Mutational analysis of a minibinder against a bacterial SCP2 domain-containing protein

Target, SCP2 domain-containing protein: MAVDIQKLFNEEVPSKIAKNPDGAKAIGGKYQFDITGEGGGQWFLDLNAASAQAGNPGGADVTITISSTDFQKLYENPQANGMQLYFAGKLKFVGNQMLAMKLNKLFEL

Starting minibinder: MEEGEEEEEEEEERRLRRIMEAIESIGFLVILYYGELGDEERARRILRRLKRMYRRVMRMYERLQ

The two are predicted to dock like this:
Amino acid sequence: MAVDIQKLFNEEVPSKIAKNPDGAKAIGGKYQFDITGEGGGQWFLDLNAASAQAGNPGGADVTITISSTDFQKLYENPQANGMQLYFAGKLKFVGNQMLAMKLNKLFEL
Amino acid sequence: MEEGEEEEEEEEERRLRRIMEAIESIGFLVILYYGELGDEERARRILRRLKRMYRRVMRMYERLQ
């Protein structure tokens, strides 16, 4: 696998939030990531509170479901591959899907 | 004879791919425009229509594979 999904969500994302909590709060929202398959897992981001954690505590505004294999493609080029994955039914949203579109701002912190 | 049929099939495949790429581009623009305006409901409705169109074209494309 090209990106280490565990390291990304357990270390890199929390570090980005910790370095710019006001930026995270400006994005806002509660996000549940359900990454299926080998190397995947569950993560919950509360950008209103500038926090991240592993697991599924509940209360997300949007749940994002994608396989680990498709996540690699999404991560490689979210702008080019995100719409393709979404329209093909490989990237799924339950809840406020427009909120999910703000996540590009998180990875640009 | 068979070369003509392969060329027509290849042209149809390219046409279907271009349509899929166009729908992808429109989807991105819808998010930029209505997302920035805060009109989430209109964006959602348009994206739902685009997804239905995309999946129909995608099924046609897959039959040629």

All structures and effects on binding were predicted computationally, and none was measured.

Trial 1 changed the binder's F to T at position 28 in helix 1 and Y to N at position 54 in helix 2. F28 had grazed target Q79 and M83, and Y54 had packed against target F87. The pair was predicted to be deleterious, and the starting sequence remained the working design. No reliable complex was obtained, possibly because two aromatic surfaces were removed at once.

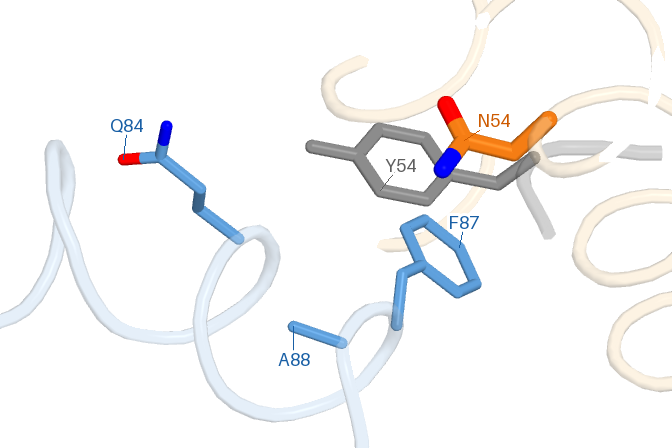
Y to N at position 54 with target Q84, F87 and A88, showing the old side chain in gray, the new one in orange and the target in blue. Dashes in these pictures mark polar contacts in a single prediction; the text follows the consensus of the predictions, so the two can differ.

Trial 2 introduced R to M at position 44 and R to Q at position 55, both in helix 2. R44 had lightly touched target Q97, while R55 had brushed target F87, A88 and G89. A large gain was predicted, and both mutations entered the working design. M44 packed against target Q97 and M101, and Q55 hydrogen-bonded to the F87 backbone. Binder E40, L47 and K51 also gained contacts with target M101, M83 and Y86, respectively, although binder A43 lost M98. A flexible nonpolar chain and a neutral amide probably suited this uncharged surface better than two arginines, but their contributions were not separated.

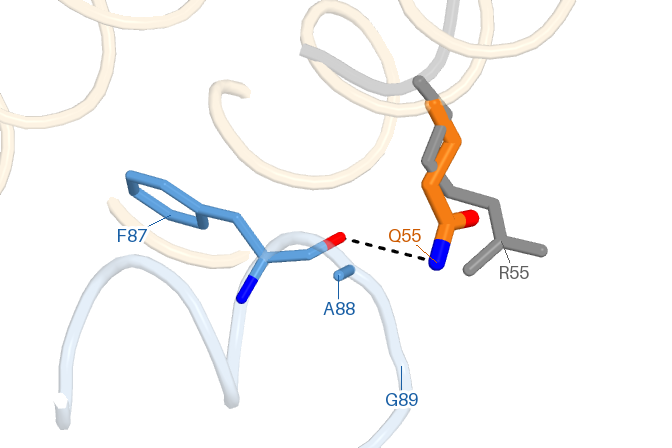
R to Q at position 55 with target F87, A88 and G89.

Trial 3 combined E to R at position 24 in helix 1 with Y to I at position 54. E24 had rested on target Q84, and Y54 on target F87 and A88. The variant was predicted to bind far more weakly and was discarded. Its placement on the target was uncertain. Arginine may have crowded the interface, or isoleucine may have covered too little of the surface left by the ring.

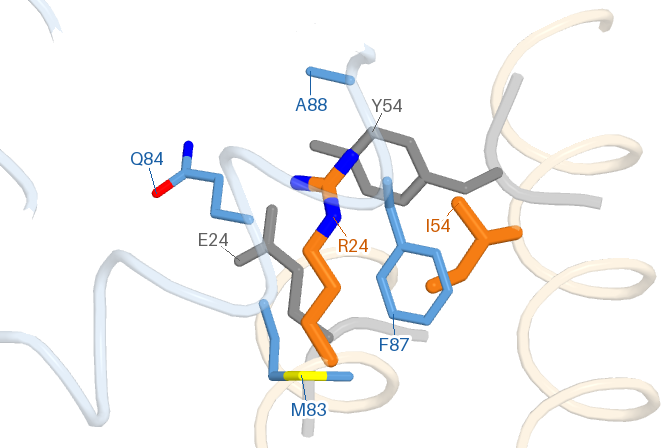
E to R at position 24 and Y to I at position 54 with target M83, Q84, F87 and A88.

Trial 4 replaced E with P at position 24, again altering the residue against target Q84. This was predicted to be deleterious and was not kept. P24 nevertheless packed against target M83, Q84 and F87, and binder Y54 gained a hydrogen bond to Q84. The contacts did not explain the loss, though proline lacks a backbone NH and may have strained helix 1.

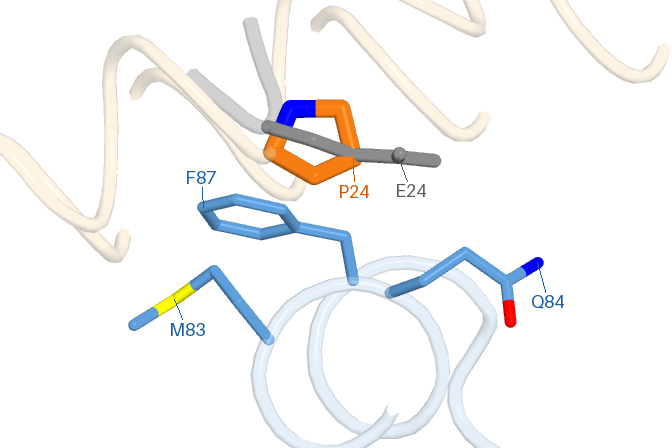
E to P at position 24 with target M83, Q84 and F87.

Trial 5 changed E to Q at position 24, K to R at position 51 and Q to E at position 55. The old residues had contacted target Q84, the Y86 and F87 pair, and the F87 backbone, respectively. A large predicted loss left the working design unchanged. Without a dependable complex the cause was unclear, but glutamate cannot donate the hydrogen bond that glutamine can offer a backbone carbonyl.

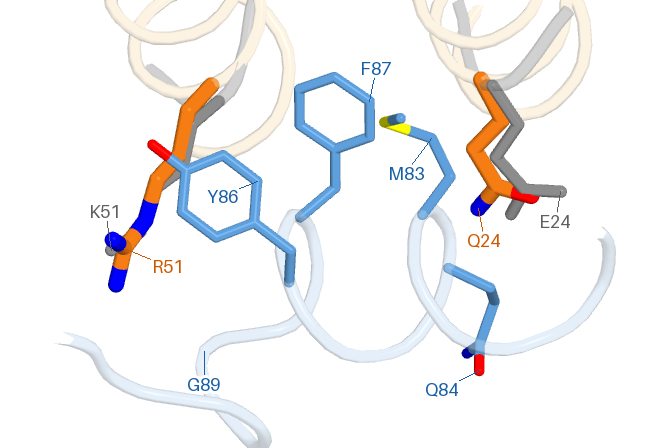
K to R at position 51 and E to Q at position 24 with target M83, Q84, Y86, F87 and G89.

Trial 6 changed only Y to D at position 54, where the ring had lain against target F87 and A88. The mutation was predicted to be strongly deleterious and was dropped. D54 still touched F87 but no longer packed on A88, and binder E24 gained contact with F87. A short, charged side chain was probably a poor cover for this nonpolar patch.

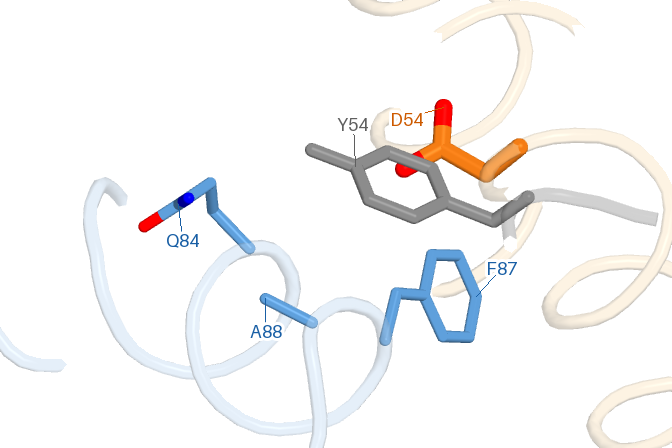
Y to D at position 54 with target Q84, F87 and A88.

Trial 7 introduced E to R at position 40, L to Q at position 47 and L to A at position 50, all in helix 2. E40 had contacted target M98 and M101, L47 target M83 and F87, and L50 target F87. Predicted binding was much weaker, and the variant was rejected. No binding mode could be assigned with confidence. Losing both leucines plausibly stripped F87 of nonpolar cover, although the charge reversal may also have mattered.

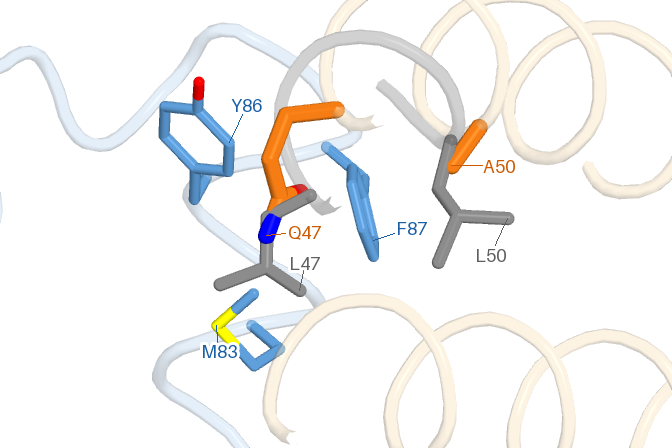
L to Q at position 47 and L to A at position 50 with target M83, Y86 and F87.

Trial 8 paired E to D at position 24 with E to K at position 41. The glutamates had packed against target Q84 and M98, respectively. The result was a predicted loss, so neither mutation was retained. D24 touched target M83 and hydrogen-bonded to the Q84 backbone, whereas K41 made no persistent contact. The lost M98 contact, or the low helix propensity of aspartate, may have outweighed the new bond.

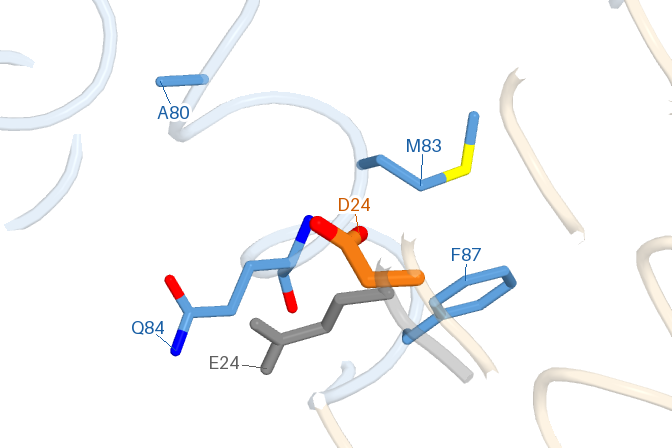
E to D at position 24 with target A80, M83, Q84 and F87.

Trial 9 changed E to Y at position 40, M to H at position 44 and L to F at position 50. E40 had lain against target M98 and M101, M44 against Q97 and M101, and L50 against F87. This design was predicted to bind more weakly and was set aside. All three rings kept those partners and H44 added a hydrogen bond to target Q97, but binder L47 lost target M83. The rigid rings may have hindered close seating of helix 2.

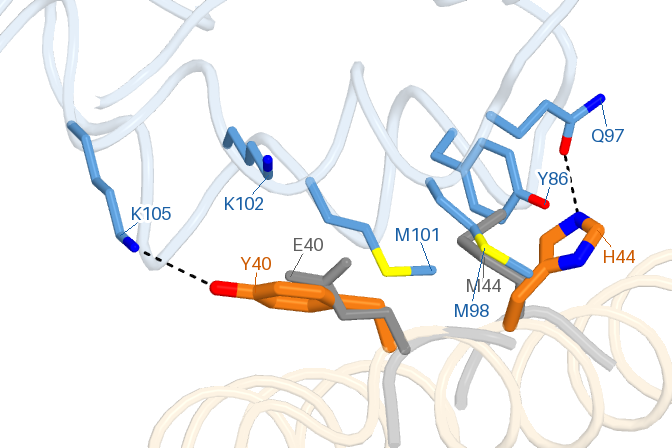
E to Y at position 40 and M to H at position 44 with target Y86, Q97, M98, M101, K102 and K105.

Trial 10 substituted G for E at position 24, removing the side chain that met target Q84. The mutation was predicted to be beneficial and joined the working design. G24 only skimmed target M83, Q84 and F87, but binder Y54 now packed against and hydrogen-bonded to Q84, and binder M44 reached target M98. The contacts that E40, L47 and K51 had gained in trial 2 disappeared. Glycine probably made room for Y54 to engage Q84. Proline had allowed the same hydrogen bond, but presumably at a greater cost to the helix.

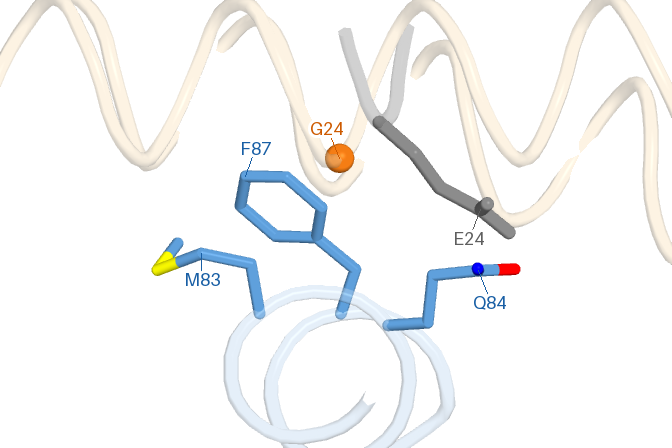
E to G at position 24 with target M83, Q84 and F87.

Trial 11 combined I to V at position 31 in helix 1, L to H at position 47 and K to R at position 51. I31 had packed against target M83 and M101, L47 against F87 and M101, and K51 against F87. The set was predicted to be highly deleterious and was not adopted. The complex was poorly defined. A polar histidine in the nonpolar center was one plausible cause, and arginine at 51, also present in trial 5, was another.

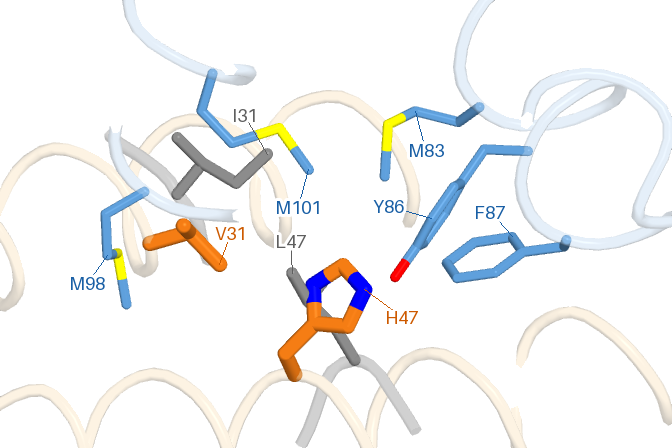
L to H at position 47 and I to V at position 31 with target M83, Y86, F87, M98 and M101.

Trial 12 introduced F to Y at position 28, I to V at position 31 and K to Q at position 51. F28 had contacted target Q79, I31 target M83 and M101, and K51 target F87. The variant was predicted to bind more tightly and became the working design. Y28 stayed on Q79 and V31 kept only M101, while Q51 packed against F87 and hydrogen-bonded to the Y86 and F87 backbone. These bonds offered a likely explanation, although no mutation was isolated. The presence of V31 suggested that it had not by itself caused the loss in trial 11.

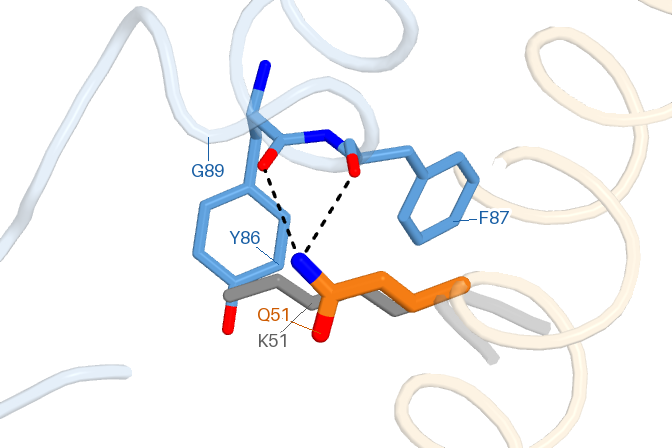
K to Q at position 51 with target Y86, F87 and G89.

Trial 13 changed A to V at position 43 and L to V at position 47, which had contacted target M98 and F87, respectively. The pair was predicted to be neutral and was not carried forward. V43 kept M98, while V47 only grazed target M83, Y86, F87 and M101. The region seemed to tolerate modest changes in size when the side chains stayed nonpolar.

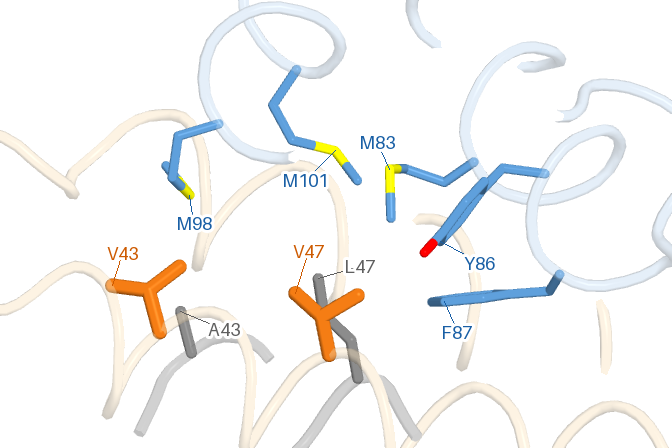
L to V at position 47 and A to V at position 43 with target M83, Y86, F87, M98 and M101.

Trial 14 replaced E with N at position 21 in helix 1, where glutamate had made marginal contact with target Q84. Predicted binding was essentially unchanged, and E21 was kept. N21 formed a hydrogen bond to Q84, but at the interface edge this may merely have replaced bonds to water.

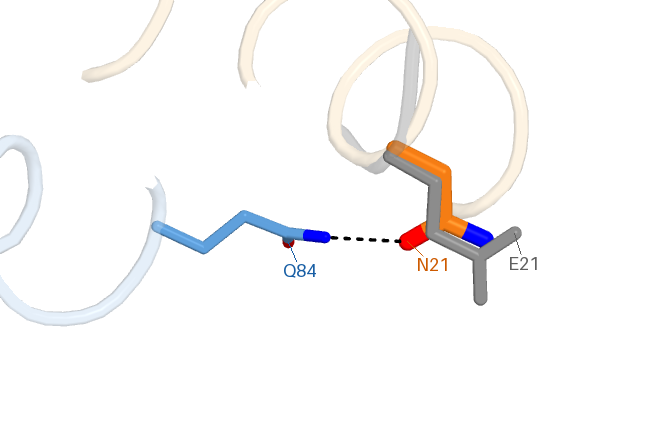
E to N at position 21 with target Q84.

Trial 15 combined V to F at position 31, L to W at position 50 and Y to I at position 54. V31 had touched target M101 and L50 target F87, while Y54 had packed against Q84, F87 and A88 and hydrogen-bonded to Q84. A large loss was predicted, and the working design stood. No trustworthy arrangement emerged. Isoleucine could not supply the tyrosine's hydrogen bond, and the two new rings may have overfilled the interface.

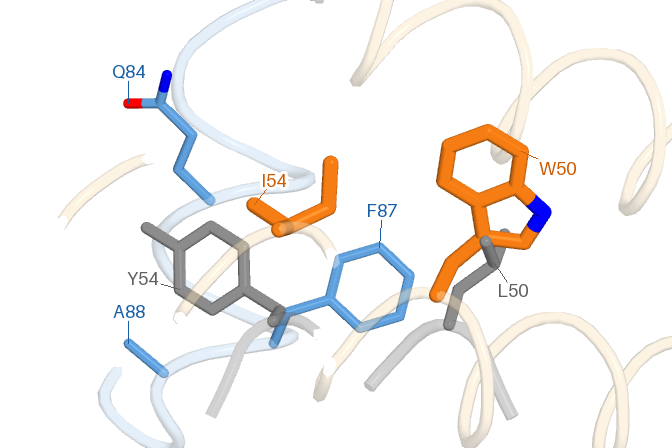
Y to I at position 54 and L to W at position 50 with target Q84, F87 and A88.

Trial 16 changed M to S at position 20 and Q to V at position 51. M20 had brushed target Q84, and Q51 had packed against target F87 and bonded to the Y86 and F87 backbone. The variant was predicted to bind much more weakly and was discarded. Its position on the target was unresolved. The inability of the valine side chain to form hydrogen bonds was a likely factor, though an effect of S20 could not be excluded.

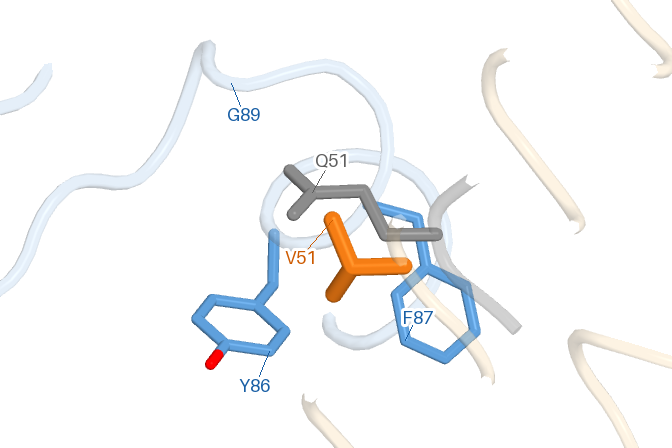
Q to V at position 51 with target Y86, F87 and G89.

Trial 17 introduced Q to L at position 51 and Q to E at position 55. Both glutamines had hydrogen-bonded to the target backbone at F87, and Q51 also at Y86. The mutations were predicted to be strongly deleterious together and were not kept. No convincing complex was found, perhaps because neither replacement side chain could donate a hydrogen bond to backbone carbonyls.

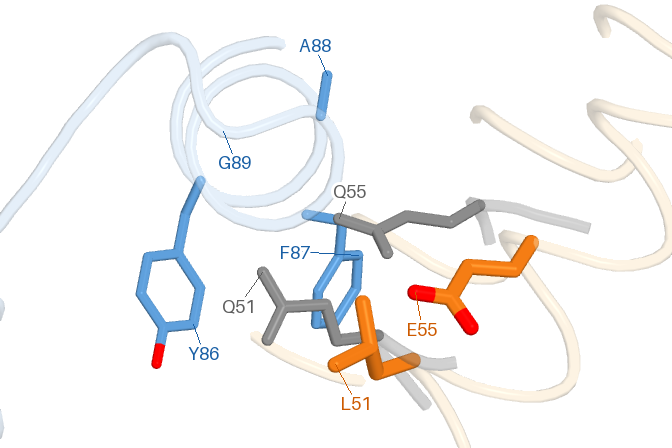
Q to L at position 51 and Q to E at position 55 with target Y86, F87, A88 and G89.

The best design overall came from trial 12 and carried G24, Y28, V31, M44, Q51 and Q55. It had a confidently modelled interface and was predicted to bind far more tightly than the starting design.

Final minibinder: MEEGEEEEEEEEERRLRRIMEAIGSIGYLVVLYYGELGDEERAMRILRRLQRMYQRVMRMYERLQ

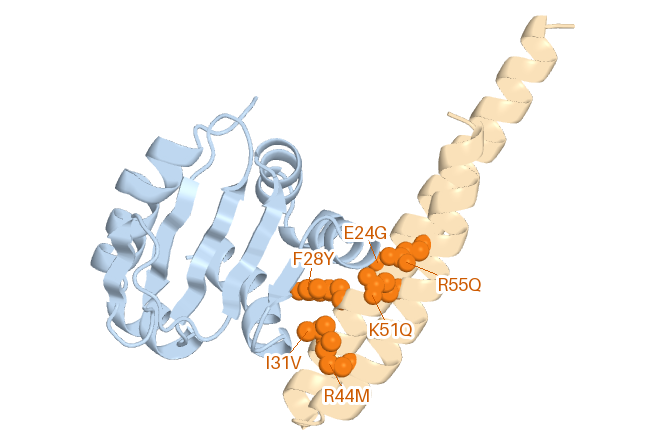
The final complex, with the target in pale blue, the binder in pale orange and side chains that differ from the start as orange spheres.

Overall, the predictions favored a binder that surrounded target F87 with the nonpolar side chains of I23, L47, L50 and Y54. Tyrosine at 54, which also covered target A88 and hydrogen-bonded to Q84, was preferred in every comparison, and glycine at 24 appeared to give it room. Glutamines at 51 and 55 suited the target backbone at Y86 and F87. Binder V31, E40, A43 and M44 covered the target's Q97, M98 and M101 patch, while Y28 and M58 rested on target Q79 and A88. The predictions disfavored proline at 24 and aspartate at 54. Evidence from combined mutations also argued, less directly, against polar residues at 47, large rings at 50, arginine or aliphatic residues at 51 and glutamate at 55. Added contacts or hydrogen bonds did not by themselves ensure a predicted gain.